Side-chain swaps in a minibinder for a Thermococcus nucleic acid-binding protein

The site on this nucleic acid-binding protein from Thermococcus posed a problem of mixed chemistry. Its largely helical surface set phenylalanine, proline, methionine and isoleucine beside acidic and basic side chains and exposed backbone groups. A binder had to cover the nonpolar patch while accommodating the charges and hydrogen-bonding groups around it.

The target, possibly one domain of the full protein: MTSLFLDSNVIIEFAKDNPRAVELLEHIFKHSFTAFVNGIVYSEVFFIFIKAKTGKSYWELKKNKSLVKETAEEFLKSLFPMLSIPNFLEVTSEIILLSIEVSRKYGLLPNDALILATCKFYGIKYLVSLDDDFKEACKKEGIVLIDSVEKLKEELTERGIPAKGDKKT

The starting design, a 69-residue minibinder: NERRIEELKGEIEELLSVLREKFREKGYSDKIYRLIKKAAEEVFKSNDVEEYEEIKLFIERILKKLFFN

The two are predicted to dock like this:
Amino acid sequence: MTSLFLDSNVIIEFAKDNPRAVELLEHIFKHSFTAFVNGIVYSEVFFIFIKAKTGKSYWELKKNKSLVKETAEEFLKSLFPMLSIPNFLEVTSEIILLSIEVSRKYGLLPNDALILATCKFYGIKYLVSLDDDFKEACKKEGIVLIDSVEKLKEELTERGIPAKGDKKT
Amino acid sequence: NERRIEELKGEIEELLSVLREKFREKGYSDKIYRLIKKAAEEVFKSNDVEEYEEIKLFIERILKKLFFN
Repeated sequence: MTSLFLDSNVIIEFAKDNPRAVELLEHIFKHSFTAFVNGIVYSEVFFIFIKAKTGKSYWELKKNKSLVKETAEEFLKSLFPMLSIPNFLEVTSEIILLSIEVSRKYGLLPNDALILATCKFYGIKYLVSLDDDFKEACKKEGIVLIDSVEKLKEELTERGIPAKGDKKT
Repeated sequence: NERRIEELKGEIEELLSVLREKFREKGYSDKIYRLIKKAAEEVFKSNDVEEYEEIKLFIERILKKLFFN
């Protein structure tokens, strides 16, 4: 069973009807892969949802609890089920310690470093993201960055279909 | 085998019907239901019994996670 970690970016782009993200998630569901997220992904997706719905600054939101309450109710019904279908992984103290080394090695910002560190700690070899910032770190850490259905199919095909020379060229 | 695939397809269609009802009852986004349904419809193009078994288990797990935990 292939395990995949879903970055916030792919869930946000799905919410925006980006066809790359929609096709990725459809293909992941078709193959019934075991998908994971964590509290970092939840926090990023929810905050971006709030800002998109309200158009308010951080400080305006801090002063308007009723607006946050309304937006949370909308989130629970609209996008939160996409976070609940995957499995939540904990961000442990060991992951935090690992994440600072990821930032030191690759210059990843804290949330991205925590996402990569979660993959490393749990042995998850596939990170699903449309964010190029992960490319170098994933390559160096032996994690496959999945940014398209084509990339995902290539990873499946390595196991299944030998190339036959049907024609001489 | 074709007989097993027809049985599984019928079971999956019933699970999708239940999933749709539960989404409507809770007011959950139809967009997410449609994504799950479309994934199942892609499996219906296959002759691989294991793909049918896997998508059935996946939908059952979704029902449990969203509505019964």

All structures and effects on binding were computed, and none was measured. Each candidate was made from the best design so far and compared with it, and every swap was in the binder.

1. The first candidate carried K31Q, in the binder's second helix. K31 had formed a salt bridge with target D17, hydrogen-bonded to the backbone of target F14 and A15, and rested against F14. The swap was disfavored by the calculation and dropped. Glutamine kept the contact and hydrogen bond with F14 but lost the links to A15 and D17. A shorter, neutral side chain probably served this polar spot less well, at least with no other change.

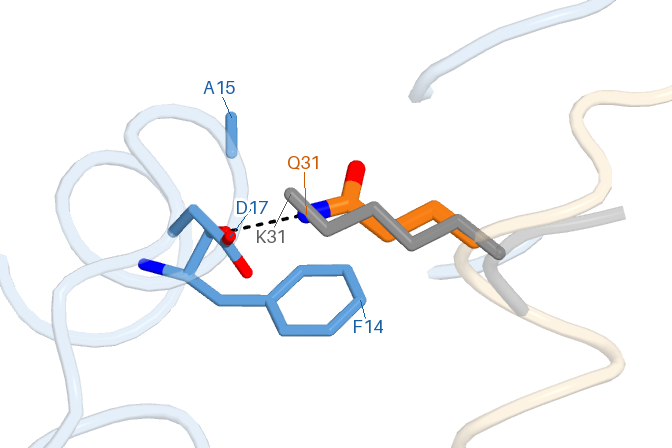
K31Q beside target F14, A15 and D17, with the old side chain in gray, the new one in orange and target residues in blue. Only one of the repeated predictions is pictured each time, with dashes for its possible hydrogen bonds; the discussion ignores those that don't recur across predictions.

2. K31Q was next combined with K38R, farther along the same helix. K31 had engaged target F14, A15 and D17, while K38 had lain against target E26 in a salt bridge. The pair was predicted to be tolerated, with no clear gain, and was not kept. Q31 again reached only F14, and R38 touched E26 without the salt bridge. Since K31Q alone had fared worse, arginine appeared to offset its cost, although the contacts did not show how.

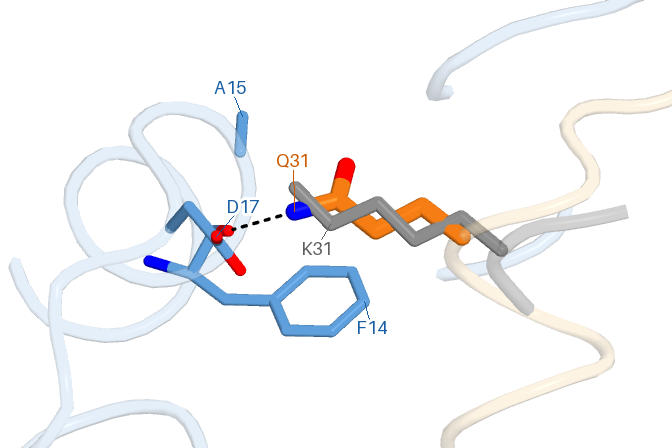
The K31Q swap of this pair, with target F14, A15 and D17.

3. L35E and E42T were made together in the second helix. L35 had nestled against target F14, E26 and F29, and E42 had touched target K30 while sitting near the like charge of target E26. This candidate was far less likely to bind, by the model, and was discarded. It had no reliable placement from which to read contacts. A carboxylate between aromatic rings and beside another glutamate was a plausible cause, but the two swaps could not be separated.

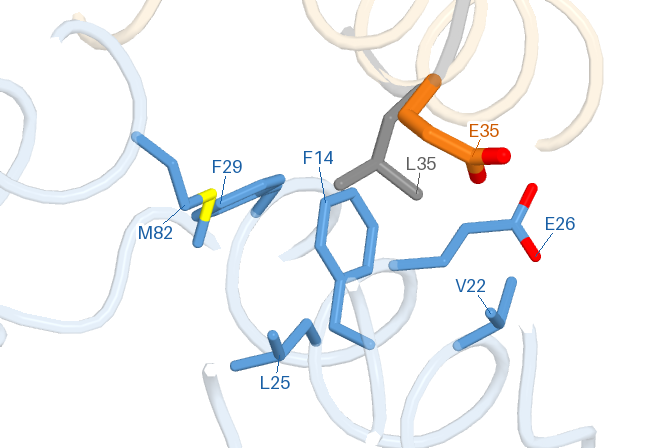
L35E among target F14, V22, L25, E26, F29 and M82.

4. A39P replaced a small residue in the second helix that had fitted against target F29 and K30. The swap was predicted to destabilize the complex, so alanine stayed. Proline kept those neighbors and added target E26, while binder I36 shifted from target F29 to I85 and binder L66 reached target S84. Proline lacks the amide hydrogen that a helix uses for its own hydrogen bonds, and the shifts suggested that it had disturbed how the helix sat.

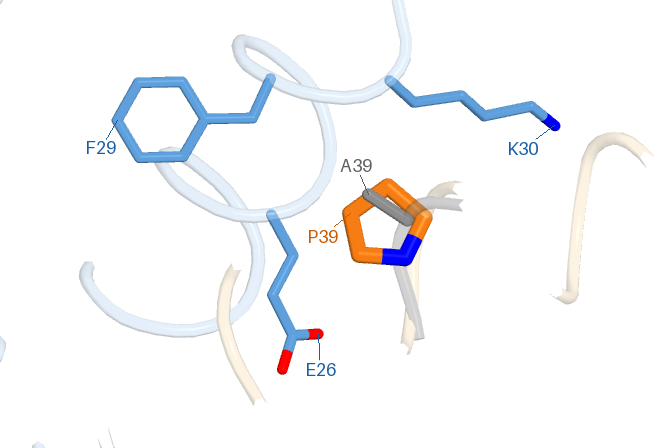
A39P with target E26, F29 and K30.

5. L35A shortened the leucine that had contacted target F14, E26 and F29. The result was expected to be a much weaker binder and was set aside. The model could not settle on a bound arrangement. Alanine suits a helix and adds no charge, so the likeliest explanation was the loss of nonpolar bulk against the two target phenylalanines.

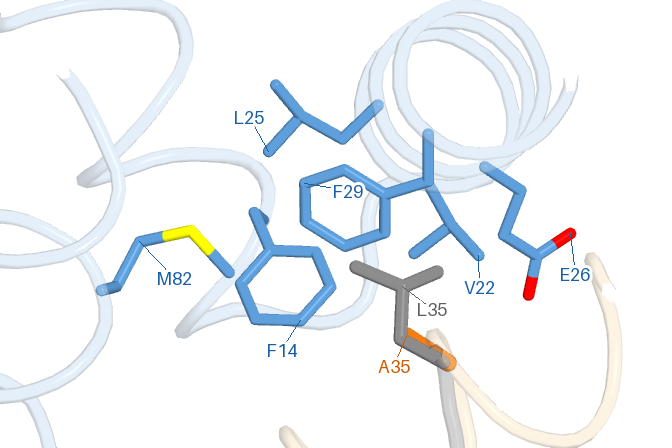
L35A, shown with target F14, V22, L25, E26, F29 and M82.

6. This candidate paired Y28F, in the loop before the second helix, with A39S. Y28 had leaned on target K77 and P81, and A39 on target F29 and K30. Together the swaps were predicted to be severely damaging, and neither was retained. No dependable complex emerged. One swap removed a hydroxyl and the other added one beside an aromatic ring, but this candidate alone could not tell which mattered.

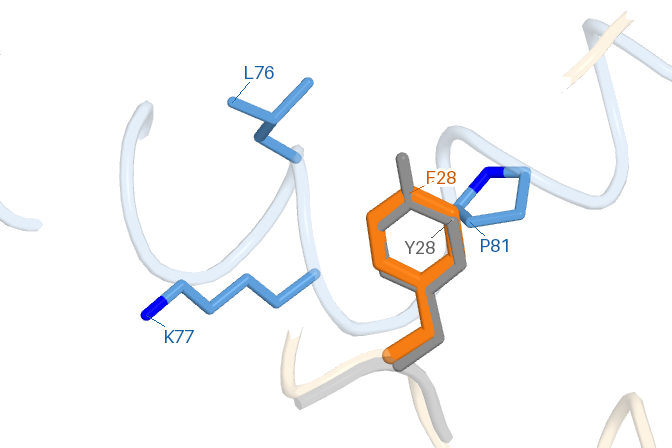
The Y28F swap near target L76, K77 and P81.

7. L66F enlarged a residue near the end of the third helix, where leucine had touched target P81. The calculation disfavored it, and leucine remained. The ring spread across target P81, S84 and I85, while neighboring binder K65 came against S84 and lost its hydrogen bond to target N87. The added bulk may have displaced the lysine, giving up a useful polar interaction in exchange for wider coverage.

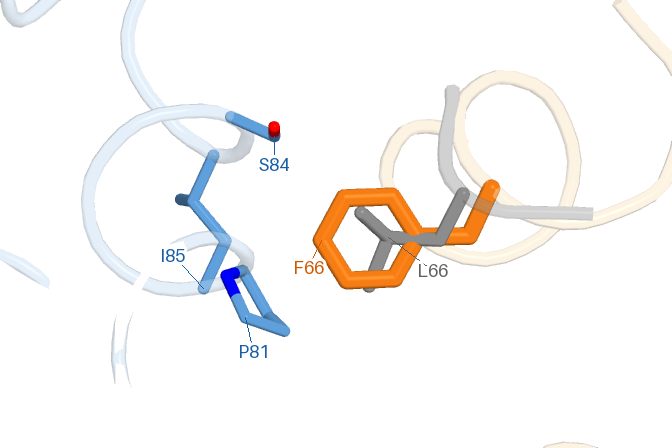
L66F against target P81, S84 and I85.

8. I36M exchanged a branched side chain in the second helix, previously in contact with target F29, for a longer, unbranched one. By the model, binding became far less likely, and the swap was rejected. The binder's position was too uncertain for contacts to be assigned. Both residues are nonpolar, so the compact shape of isoleucine may have mattered, either against F29 or within the binder's own fold.

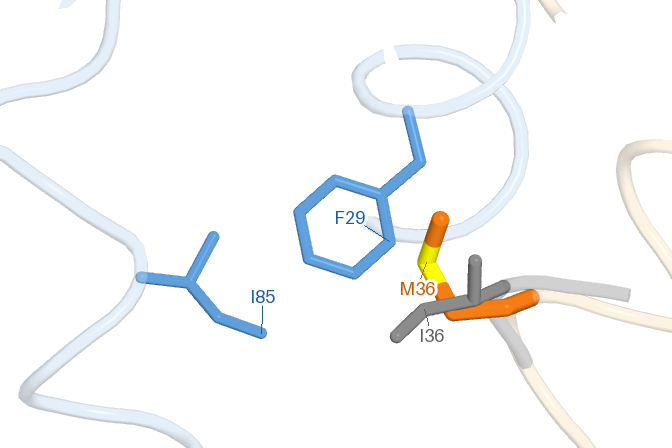
I36M with target F29 and I85.

9. K31S put a short polar residue in place of the lysine that had reached target D17 and the backbone of target F14 and A15. A large destabilization of the complex was predicted, and K31 was kept. There was no trustworthy bound structure to inspect. Serine presumably could not span the distance to those partners, and it is also a poor helix former, which may have compounded the loss.

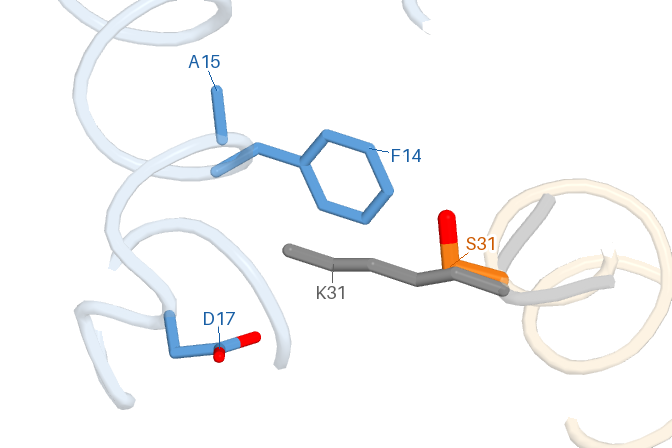
K31S near target F14, A15 and D17.

10. Y28H and K31I were introduced together. The tyrosine had covered target K77 and P81, and the lysine had engaged target F14, A15 and D17. This design was expected to be a far weaker binder and went no further. The model gave it no convincing position on the target. Histidine offered a smaller, more polar ring, and the isoleucine side chain could form neither hydrogen bonds nor a salt bridge, so either swap or both could have been responsible.

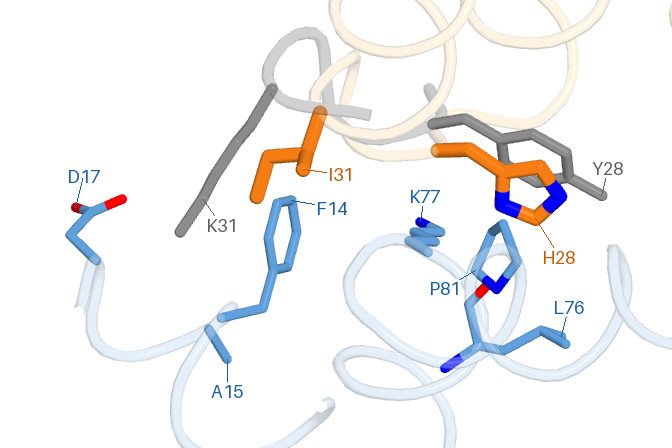
Y28H and K31I, with target F14, A15, D17, L76, K77 and P81.

11. A39S was tried alone, at the alanine that had sat against target F29 and K30. It was predicted to be damaging and was not carried forward. Serine held both contacts and added a hydrogen bond to the backbone of target E26. That bond apparently did not repay the cost of a partly buried hydroxyl or a lower helix propensity. Candidate 6 had fared worse still, suggesting that Y28F had added a penalty there.

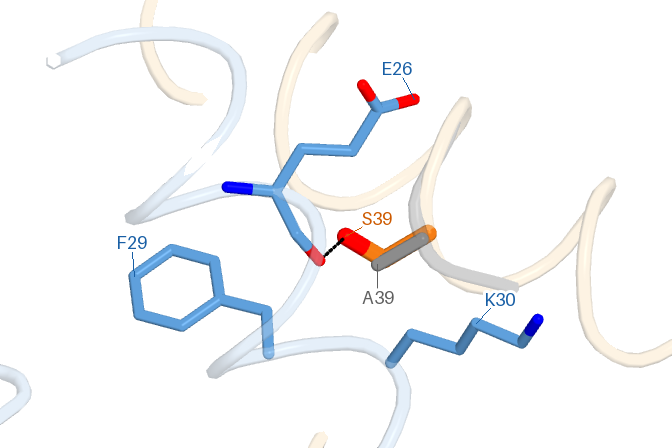
A39S beside target E26, F29 and K30.

12. I62T placed a smaller, more polar residue in the third helix, where isoleucine had met target I85. The swap was favored by the calculation, and this candidate became the best design so far. Threonine still touched I85 and made no new hydrogen bond to the target, so the contacts did not explain the gain. A smaller branched side chain may simply have let the helix sit more comfortably.

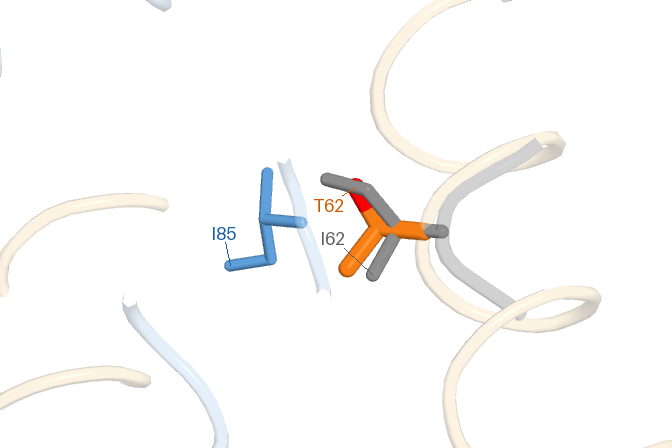
I62T next to target I85.

13. E54R reversed a charge earlier in the third helix. In the design containing T62, E54 had rested against target H31 and S32. The swap was predicted to stabilize the complex and was carried forward with I62T. R54 hydrogen-bonded through its backbone to target S32, as E54 had in the starting design. No salt bridge to the target appeared, so a more suitable local charge was only a possible explanation.

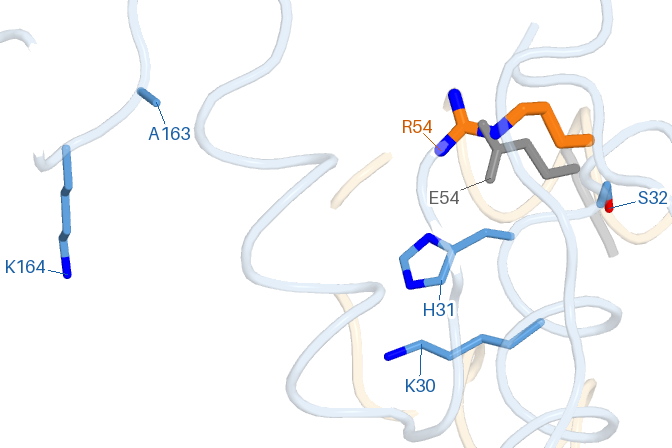
E54R with target K30, H31, S32, A163 and K164.

14. F58K replaced the ring in the third helix that had lain across target F29, S32 and I85. The candidate was less likely to bind, by the model, and F58 was retained. Lysine still touched F29 and hydrogen-bonded to the backbone of target I28, F29, H31 and F33, but it left I85. Binder K31 also lost its hydrogen bond to target F14, and binder A39 its contact with F29. The new polar bonds seemed a poor substitute for a broad aromatic surface.

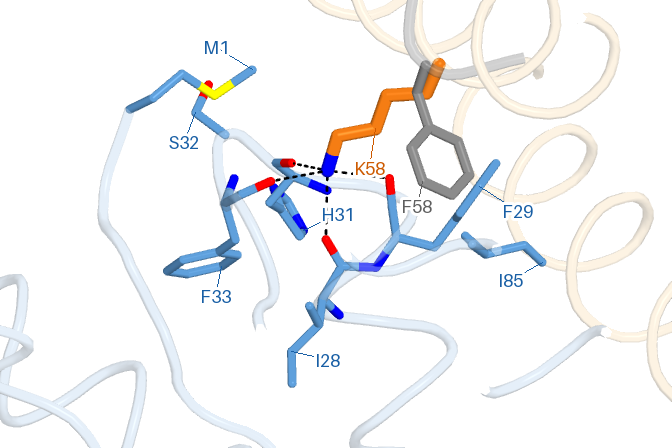
F58K among target M1, I28, F29, H31, S32, F33 and I85.

15. K31A was combined with K38R. The two lysines had formed salt bridges with target D17 and E26, respectively, and K31 had also bonded to the backbone of target F14 and A15. The calculation neither favored nor disfavored the pair, and it was not adopted. A31 only grazed F14, while R38 preserved the contact and salt bridge with E26. The lysine at 31 was therefore dispensable in this setting. Arginine or the earlier swaps may have compensated, and alanine suits a helix better than serine does.

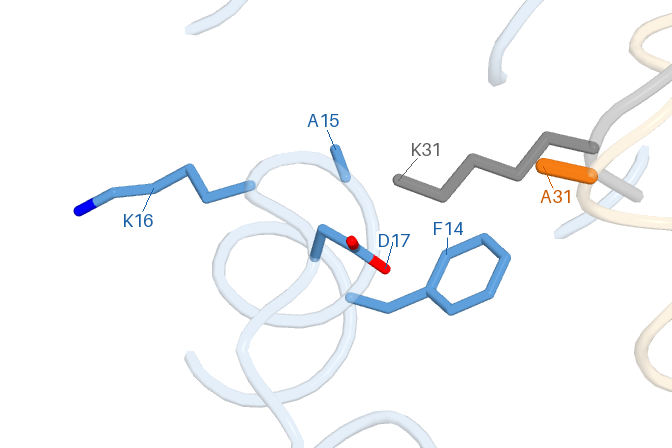
The K31A swap, with target F14, A15, K16 and D17.

16. G27Q, in the loop before the second helix, was paired with K38R. G27 had made only glancing contact with target K77, and K38 had been salt-bridged to target E26. The combination was predicted to be advantageous, and both swaps joined the best design so far. Q27 lay against K77 and hydrogen-bonded to it, while R38 kept the salt bridge. The new loop interaction was a plausible source of the gain, but neither swap was tested alone.

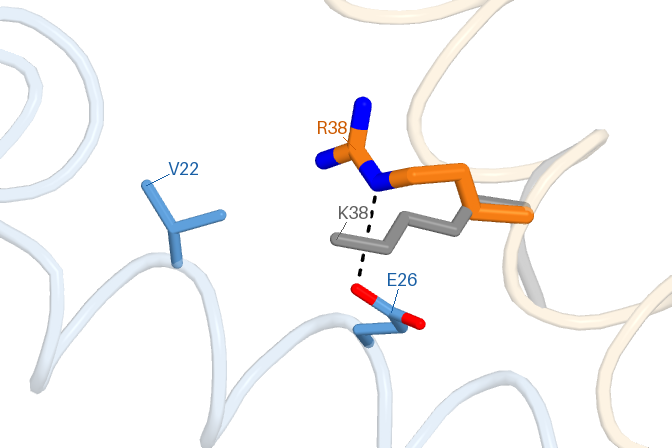
The K38R swap near target V22 and E26.

17. L35A was made again in this newer design, where L35 had contacted target F14, L25, E26 and F29. It was expected to give a weaker binder, and leucine stayed. Alanine remained near F14, E26 and F29 but no longer reached L25, and binder L66 lost touch with target I85. Reduced nonpolar filling was again the likely cause. The penalty was milder than in candidate 5, perhaps because the accumulated swaps supported the rest of the interface.

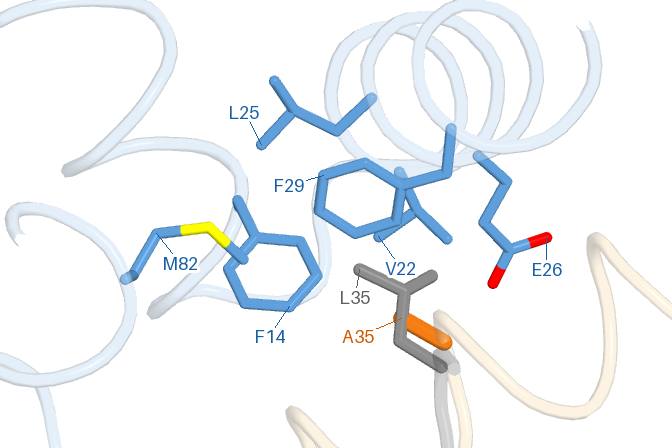
L35A in the newer design, with target F14, V22, L25, E26, F29 and M82.

18. F58M substituted a flexible nonpolar chain for the ring that had spanned target F29, S32 and I85. The swap was strongly disfavored by the calculation and discarded. Methionine touched only I85. Binder I36 moved from target F29 to I85, and binder R38 no longer lay against target E26, among other shifts. Taken with F58K, this suggested that nonpolar character alone was insufficient and that the ring helped seat the binder on F29.

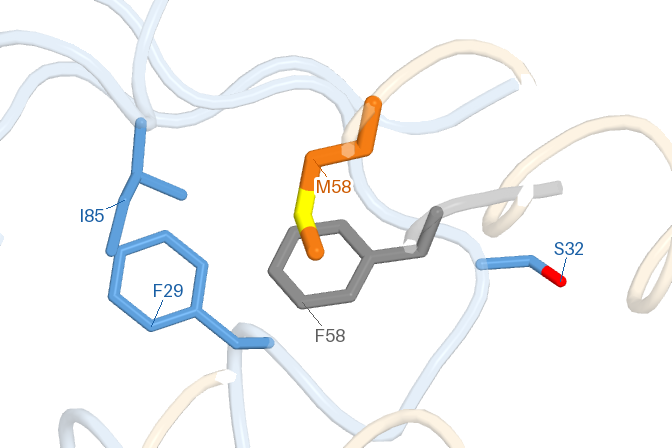
F58M with target F29, S32 and I85.

The best design overall was candidate 16, which carried G27Q, K38R, E54R and I62T. It was far more likely to bind than the starting design, by the model, and its interface was predicted with confidence.

Its sequence: NERRIEELKGEIEELLSVLREKFREKQYSDKIYRLIKRAAEEVFKSNDVEEYERIKLFIERTLKKLFFN

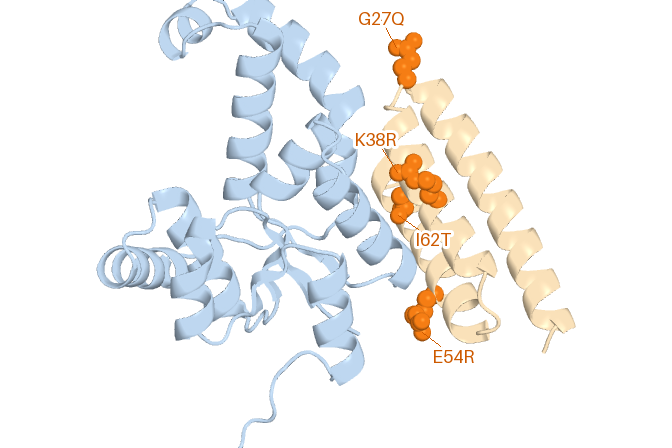
The whole final complex, with the target in pale blue, the binder in pale orange and the side chains that differ from the start as orange spheres.

For this target, the predictions favored a closely fitted nonpolar center around target F14, F29 and I85. In the binder, that meant leucine at 35, branched isoleucine at 36, a small alanine at 39 and an aromatic ring at 58. Binder I32 also contacted target F14, P81 and M82, although it was never varied. Tyrosine at 28 and leucine at 66 covered target P81, and threonine was preferred to isoleucine at 62.

Around that center, the predictions favored long polar or basic binder side chains: arginine at 54, and glutamine at 27 toward target K77 together with arginine at 38 toward target E26. Lysine at 31, facing target D17 and nearby backbone, was the safest choice, though glutamine or alanine was tolerated alongside R38. The changes to avoid were shrinking or probably charging position 35, methionine at 36, proline or serine at 39, serine at 31, a flexible chain at 58 and a bulky ring at 66. Extra contacts or hydrogen bonds did not in themselves improve predicted binding, particularly when the existing fit was disturbed.